Biochemist: The target is an OmpA family protein from Fibrobacter sp., possibly just one domain of it: MQRKWYKFVVGFICLAALAGGCRKQKSTLQTVPAEKPAVDSAFSNFKAFNVDTSDEAVFREAQLADDLAIKAKEALKTIYFDYNSFNLTGDATGSLASAAYFLKDNPGIRVLIQGHCDERGSSDYNMGLGERRAKAVKDYLENFGIPSFRMEFTSLGKEQPAIAGCSDEQCHYQNRRSEFRVLAR

The starting design is a 66-residue minibinder: DEEIREKFLEVLDFGYDDLIKIRNSKRFSEERKERKITAVLYSLWEIGYENGLLEEFEEFFKKFNQ

The two are predicted to dock like this:
Amino acid sequence: MQRKWYKFVVGFICLAALAGGCRKQKSTLQTVPAEKPAVDSAFSNFKAFNVDTSDEAVFREAQLADDLAIKAKEALKTIYFDYNSFNLTGDATGSLASAAYFLKDNPGIRVLIQGHCDERGSSDYNMGLGERRAKAVKDYLENFGIPSFRMEFTSLGKEQPAIAGCSDEQCHYQNRRSEFRVLAR
Amino acid sequence: DEEIREKFLEVLDFGYDDLIKIRNSKRFSEERKERKITAVLYSLWEIGYENGLLEEFEEFFKKFNQ
């Protein structure tokens, strides 16, 4: 959350504080139940959900999609794993923190997390390991506050290597990974 | 407690109207619709999460997706 947008989300968190956290919304008309001043304040930020379908809004959305693809590629870095492991390393958790902040800053993005293995071992074993690698990434991001409906995951096992025909550990390492694909631009 | 739950149900109804407007728009591409829908759902989910009302959100989510 490098921008003021997290203040909008934090406003909703004030509502979550029970008994007092609130925001005004556009529907502050008579349809809102008996309200306290704090509740009305929290609902005011919610009125920003009134969707703009004008030609200007459609044009702005198209421009944002192009910029977003560039930012997503940089922020959603590939996550690498040690041999026969699905544990997140310190480098992995650092990269995932950055990915989580990007996803929070860009609430419309959904991702596919694809787990991969190096070529050693059976295809069935590597399908299972790839799934655990993808799930480890998804679980970490969920704990960071990214809801499950924004993330899908799958395993490709050893079927789509980054580098085929590895003869050394540095090469195998490049295949032990979880990758992100943006599902909607 | 119950007051917050009732307010959240009203917020969900308001969000549903916006989601339907997005779904029925003829001006947005399907990819842009998906992104806009996801953003609205995320905001509603956060309110539910912060208030301990994820059950209500999930019933709403099922309704919106069938």

Where do they meet?

Structural biologist: The binder's first helix lies along target Phe43, Phe46, Phe49 and Val51, and the following loop reaches target Thr53, Asp55 and Val58. Its second helix spans target Glu61, Pro107, Gly108, Arg110, Pro147 and Arg150, and joins the third around target Phe149. All structures and binding outcomes here are computed predictions, not assay measurements.

Biochemist: What do R35K and V40A do in the second helix?

Structural biologist: Predicted binding is sharply reduced. Binder Arg35 rests against target Gly108, and binder Val40 against target Phe49. Shortening both may remove useful packing, but the variant cannot be placed reliably, and neither mutation can be blamed alone.

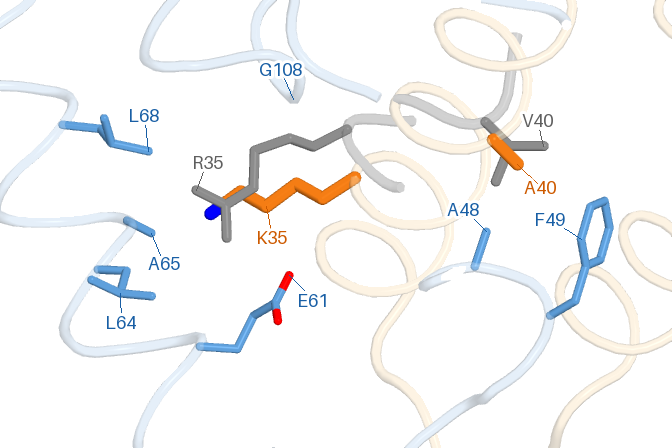
R35K and V40A near target Gly108 and Phe49, with old side chains gray, new ones orange and target residues blue. Each close-up shows one of several predicted models, with close polar atoms joined by dashes; the text follows the consensus of the predictions, so the two can differ.

Biochemist: And Y42F with F61Y, in the second and third helices?

Structural biologist: That variant ranks worse. Binder Tyr42 lies against target Pro107, Pro147 and Arg150, while binder Phe61 meets target Phe149. One ring loses a hydroxyl and the other gains one, and with no dependable pose, it is unclear which matters.

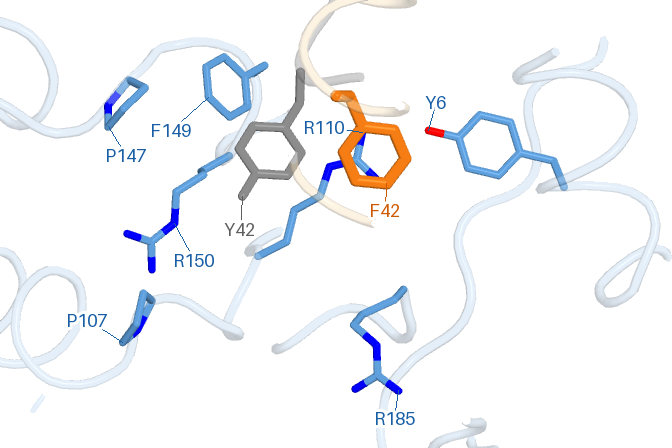
Y42F with target Pro107, Pro147 and Arg150.

Biochemist: What about I22K in the first helix and K36E in the second?

Structural biologist: The pair is computed to be strongly unfavorable, and its placement is uncertain. Binder Ile22 covers target Val51, and binder Lys36 forms a salt bridge with target Glu61. Putting charge on a hydrophobic contact and facing one acid with another could both hurt.

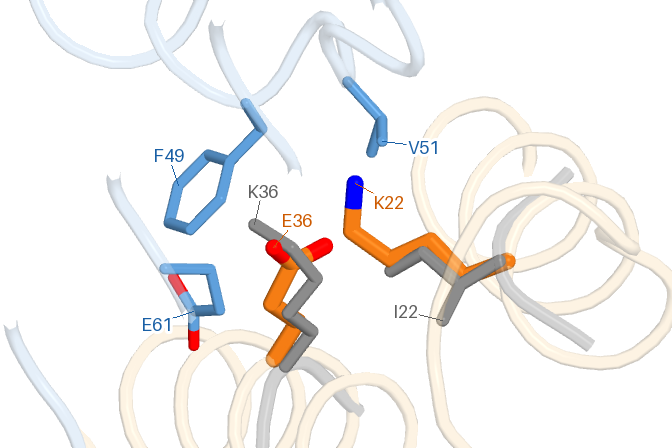
K36E and I22K overlaid on the earlier design's pose, with target Val51 and Glu61.

Biochemist: How does Y42W fare alone?

Structural biologist: It underperforms badly in silico, with no trustworthy pose. Tryptophan may be too bulky for the space tyrosine fills among target Pro107, Pro147 and Arg150. The starting design remains the current lead.

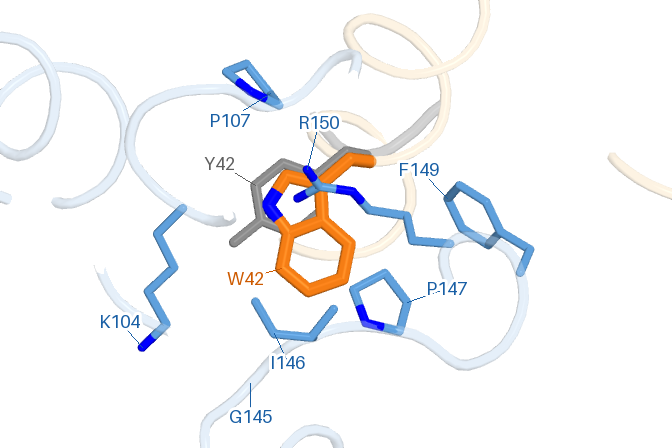
Y42W overlaid on the earlier design's pose, with target Pro107, Pro147 and Arg150.

Biochemist: Take F14H in the first helix and S43A in the second.

Structural biologist: Predicted binding is improved, and this becomes the current lead. Binder Phe14 only grazes target Lys26, and His14 has no consistent partner. Binder Ala43 brushes target Phe49, where serine had no stable contact, while the pose shifts and binder Val40 leaves that ring. Alanine generally suits helices, but the contacts don't explain the gain.

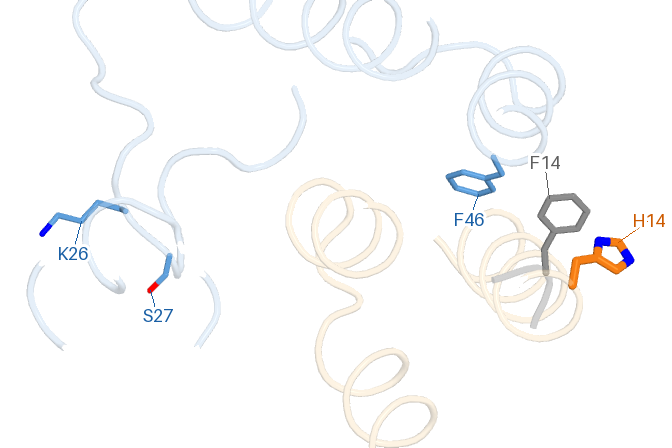
F14H with target Lys26, Ser27 and Phe46.

Biochemist: What happens with K7E in the first helix and R27K in the loop?

Structural biologist: Predicted binding is essentially unchanged, so the current lead stays. Binder Lys7 lies across target Val39 and Phe43, whereas Glu7 just skims Val39. Binder Lys27 keeps arginine's salt bridge to target Asp55 and trades target Val58 for Thr53, including a backbone hydrogen bond. Losses and gains may cancel.

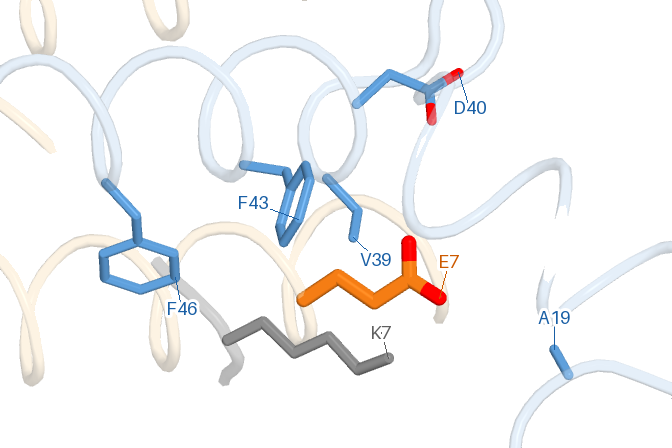
K7E with target Val39, Asp40 and Phe43.

Biochemist: And R35F, in the second helix?

Structural biologist: It is predicted to bind more tightly and is carried forward. Where arginine meets only target Gly108, the ring also reaches Leu68, Ile109, Ala184 and Arg185, probably filling a largely hydrophobic patch. As the pose adjusts, binder Glu31 gains a hydrogen bond to target Arg185's backbone, though binder Ile47 leaves target Phe46.

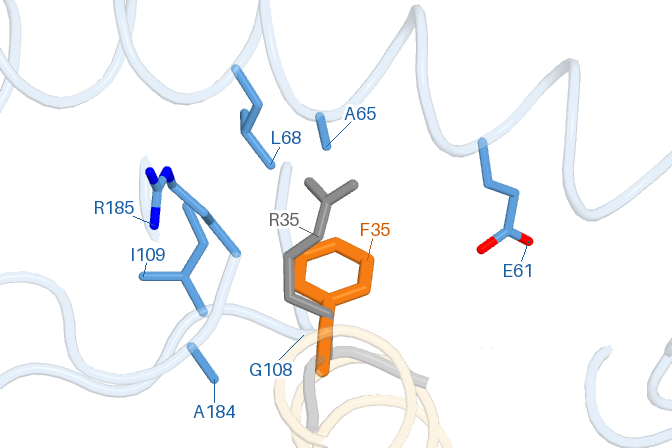
R35F with target Leu68, Gly108, Ile109, Ala184 and Arg185.

Biochemist: Does D1Y, at the binder's N-terminus, matter?

Structural biologist: It ranks worse than the current lead. Tyrosine finds target Val32, where aspartate had no regular partner, but the binder moves. Its Phe8 loses target Phe43 and its Glu31 loses that backbone hydrogen bond, which may outweigh the new contact.

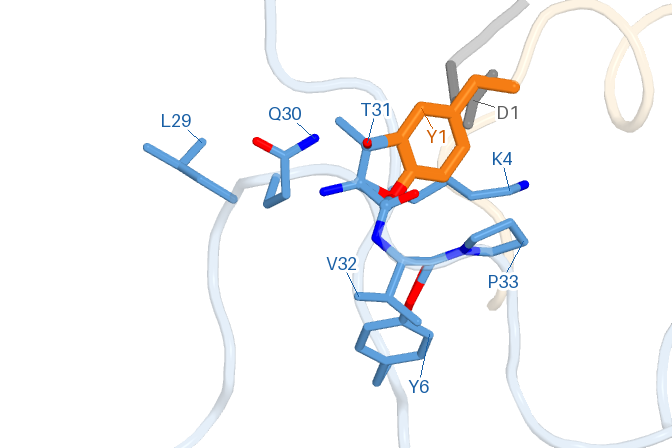
D1Y with target Thr31, Val32 and Pro33.

Biochemist: What about V11W and A43M, in the first and second helices?

Structural biologist: The pair is computed to be about neutral and is not kept. Binder Trp11 adds target Phe49 to valine's contacts with Phe43 and Phe46. Binder Met43 gives up alanine's contact with Phe49 and only grazes target Pro107. The extra bulk brings no evident net benefit.

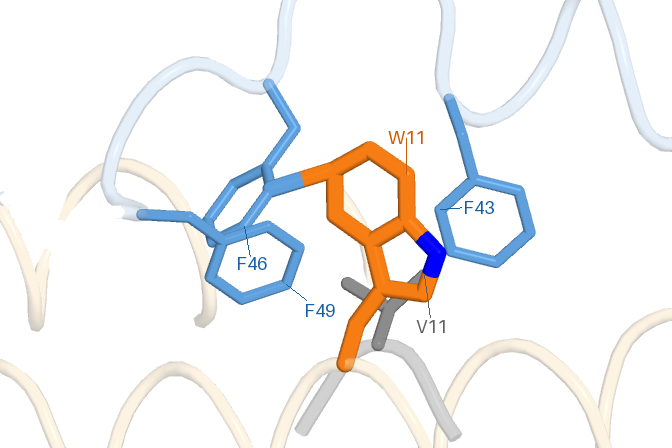
V11W with target Phe43, Phe46 and Phe49.

Biochemist: And R32N with A39T, both in the second helix?

Structural biologist: This variant is predicted to bind more weakly. Binder Arg32 makes a salt bridge with target Glu61 and a hydrogen bond to target Arg185's backbone, while the shorter, neutral asparagine scarcely reaches either. Binder Thr39 trades alanine's packing against target Pro107 for a hydrogen bond to Gly108's backbone. The lost salt bridge is a plausible cause, though not isolated.

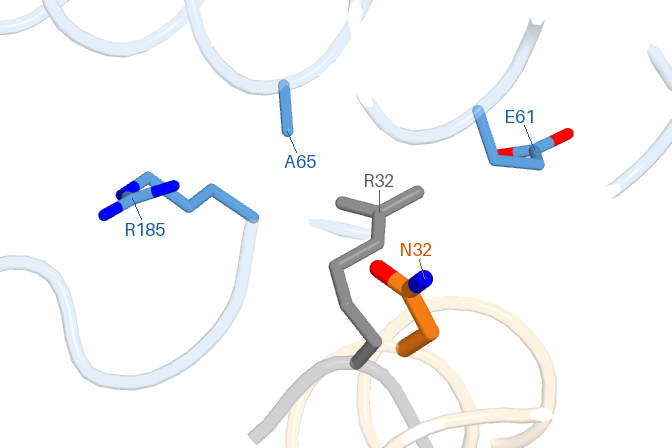
R32N with target Glu61, Ala65 and Arg185.

Biochemist: How does R27K do alongside E34D in the second helix?

Structural biologist: It outperforms the current lead in silico and replaces it. Binder residue 27 exchanges its salt bridge with target Asp55 for a hydrogen bond to Thr53's backbone. Binder Asp34 keeps glutamate's salt bridge with target Arg110 and contact with Ala184. The shorter acid may suit the shifted pose, but neither mutation is tested alone.

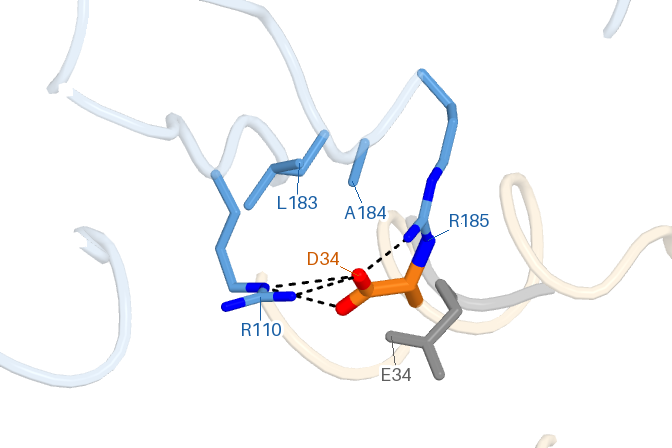
E34D with target Arg110, Ala184 and Arg185.

Biochemist: What of E6Y in the first helix and T38S in the second?

Structural biologist: The variant ranks far worse. Binder residue 6 has no lasting target contact either way. Binder Thr38 nestles against target Gly108, Arg110 and Arg150, and serine loses Arg150 despite gaining a hydrogen bond to Pro107's backbone. Binder Leu44 also leaves target Phe46. Threonine's methyl may matter, though E6Y could contribute.

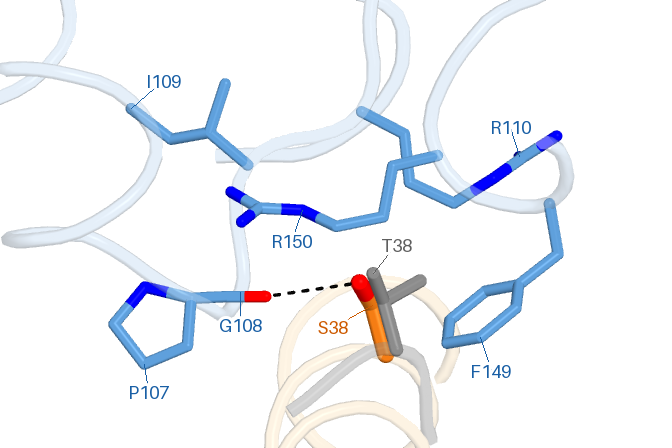
T38S with target Pro107, Gly108, Arg110 and Arg150.

Biochemist: Suppose D1Y comes with K7F in the first helix?

Structural biologist: Predicted binding is reduced. Binder Tyr1 finds no consistent partner, while Phe7 adds target Lys36 and Val39 to lysine's contact with Phe43. The pose shifts, parting binder Arg32 from target Ala65 and binder Leu44 from target Phe46. D1Y is also unfavorable alone, so K7F may not be responsible.

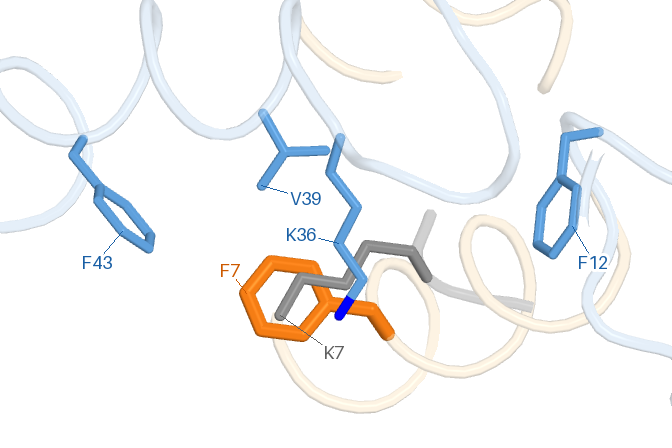
K7F with target Lys36, Val39 and Phe43.

Biochemist: And D18N in the first helix with F60L in the third?

Structural biologist: That is computed to be favorable and becomes the current lead. Binder Asp18 hardly meets target Phe49, whereas Asn18 lies against Phe49 and Val51 and hydrogen-bonds to Val51's backbone. In the shifted pose, binder Glu10, Val11 and His14 engage target Lys47. A neutral amide plausibly suits this hydrophobic loop, but F60L could help indirectly, although neither residue there holds a target contact.

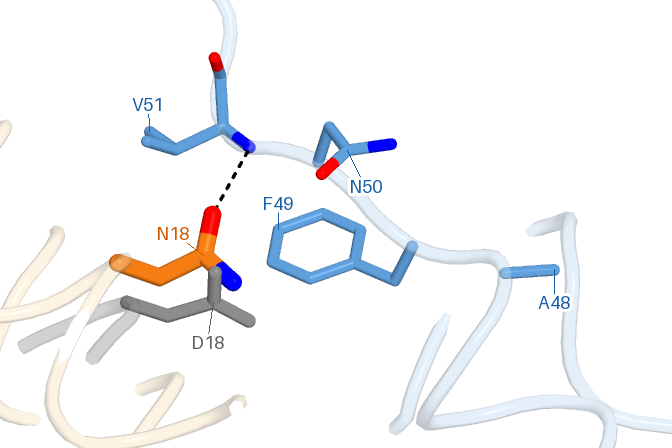
D18N with target Phe49, Asn50 and Val51.

Biochemist: What do F28L in the loop and L41A in the second helix do?

Structural biologist: The variant ranks about level, and the current lead stands. Binder Phe28 covers target Thr53, Ala57, Val58 and Glu61, while leucine keeps only Thr53. Binder Ala41 still meets target Phe149, as leucine does. The contacts don't explain why the lost packing costs so little.

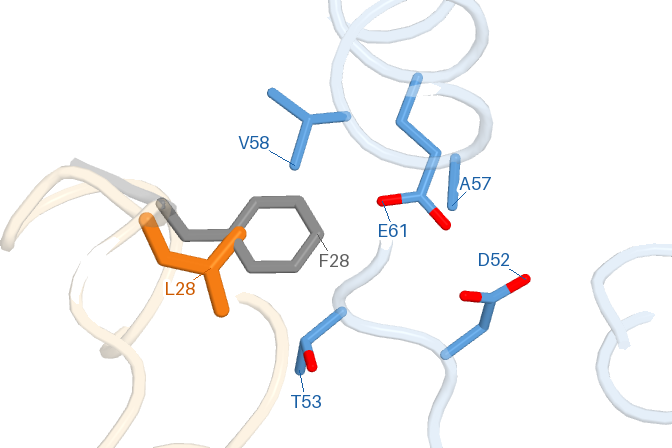
F28L with target Thr53, Ala57, Val58 and Glu61.

Biochemist: And L44I, in the second helix?

Structural biologist: Predicted binding is about the same, so it is not adopted. Both isomers lie against target Phe46, which seems to accept either shape.

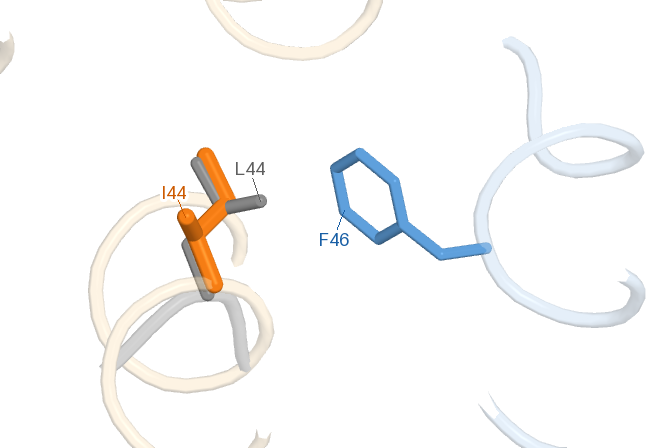
L44I with target Phe46.

Biochemist: Which design comes out best?

Structural biologist: The one carrying F14H, D18N, R27K, E34D, R35F, S43A and F60L. It ranks far better than the start, with a confidently predicted interface: DEEIREKFLEVLDHGYDNLIKIRNSKKFSEERKDFKITAVLYALWEIGYENGLLEEFEELFKKFNQ

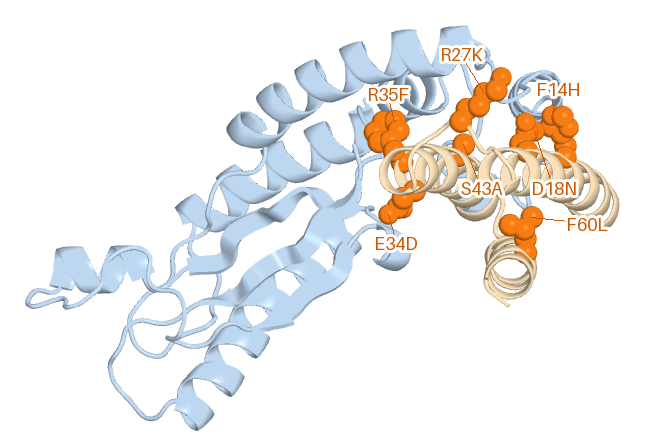
The final complex, with the target pale blue, the binder pale orange and side chains that differ from the start as orange spheres.

Biochemist: So what does this target want from a binder?

Structural biologist: The predictions favor hydrophobic packing bordered by matched charges. The clearest single gain is phenylalanine at binder position 35, against target Leu68, Ile109 and Ala184. Nearby, they favor keeping binder Tyr42 and, less certainly, Thr38. Binder Val11, Leu44 and Ile47 cover target Phe46, while binder Trp45, Phe57 and Phe61 surround target Phe149. Along the target's Phe49 to Val51 loop, the best design offers neutral Asn18 and hydrophobic Ile22.

Its salt bridges include binder Arg32 and Lys36 with target Glu61, binder Lys27 with target Asp55, binder Asp34 with target Arg110, and binder Glu10 with target Lys47. Binder positions 11, 28, 41 and 44 appear to tolerate other hydrophobic side chains. The predictions argue against tryptophan at 42 and tyrosine at 1 and, from paired mutations only, against charge at 22, shortening 38 or removing the positive charges facing target Glu61.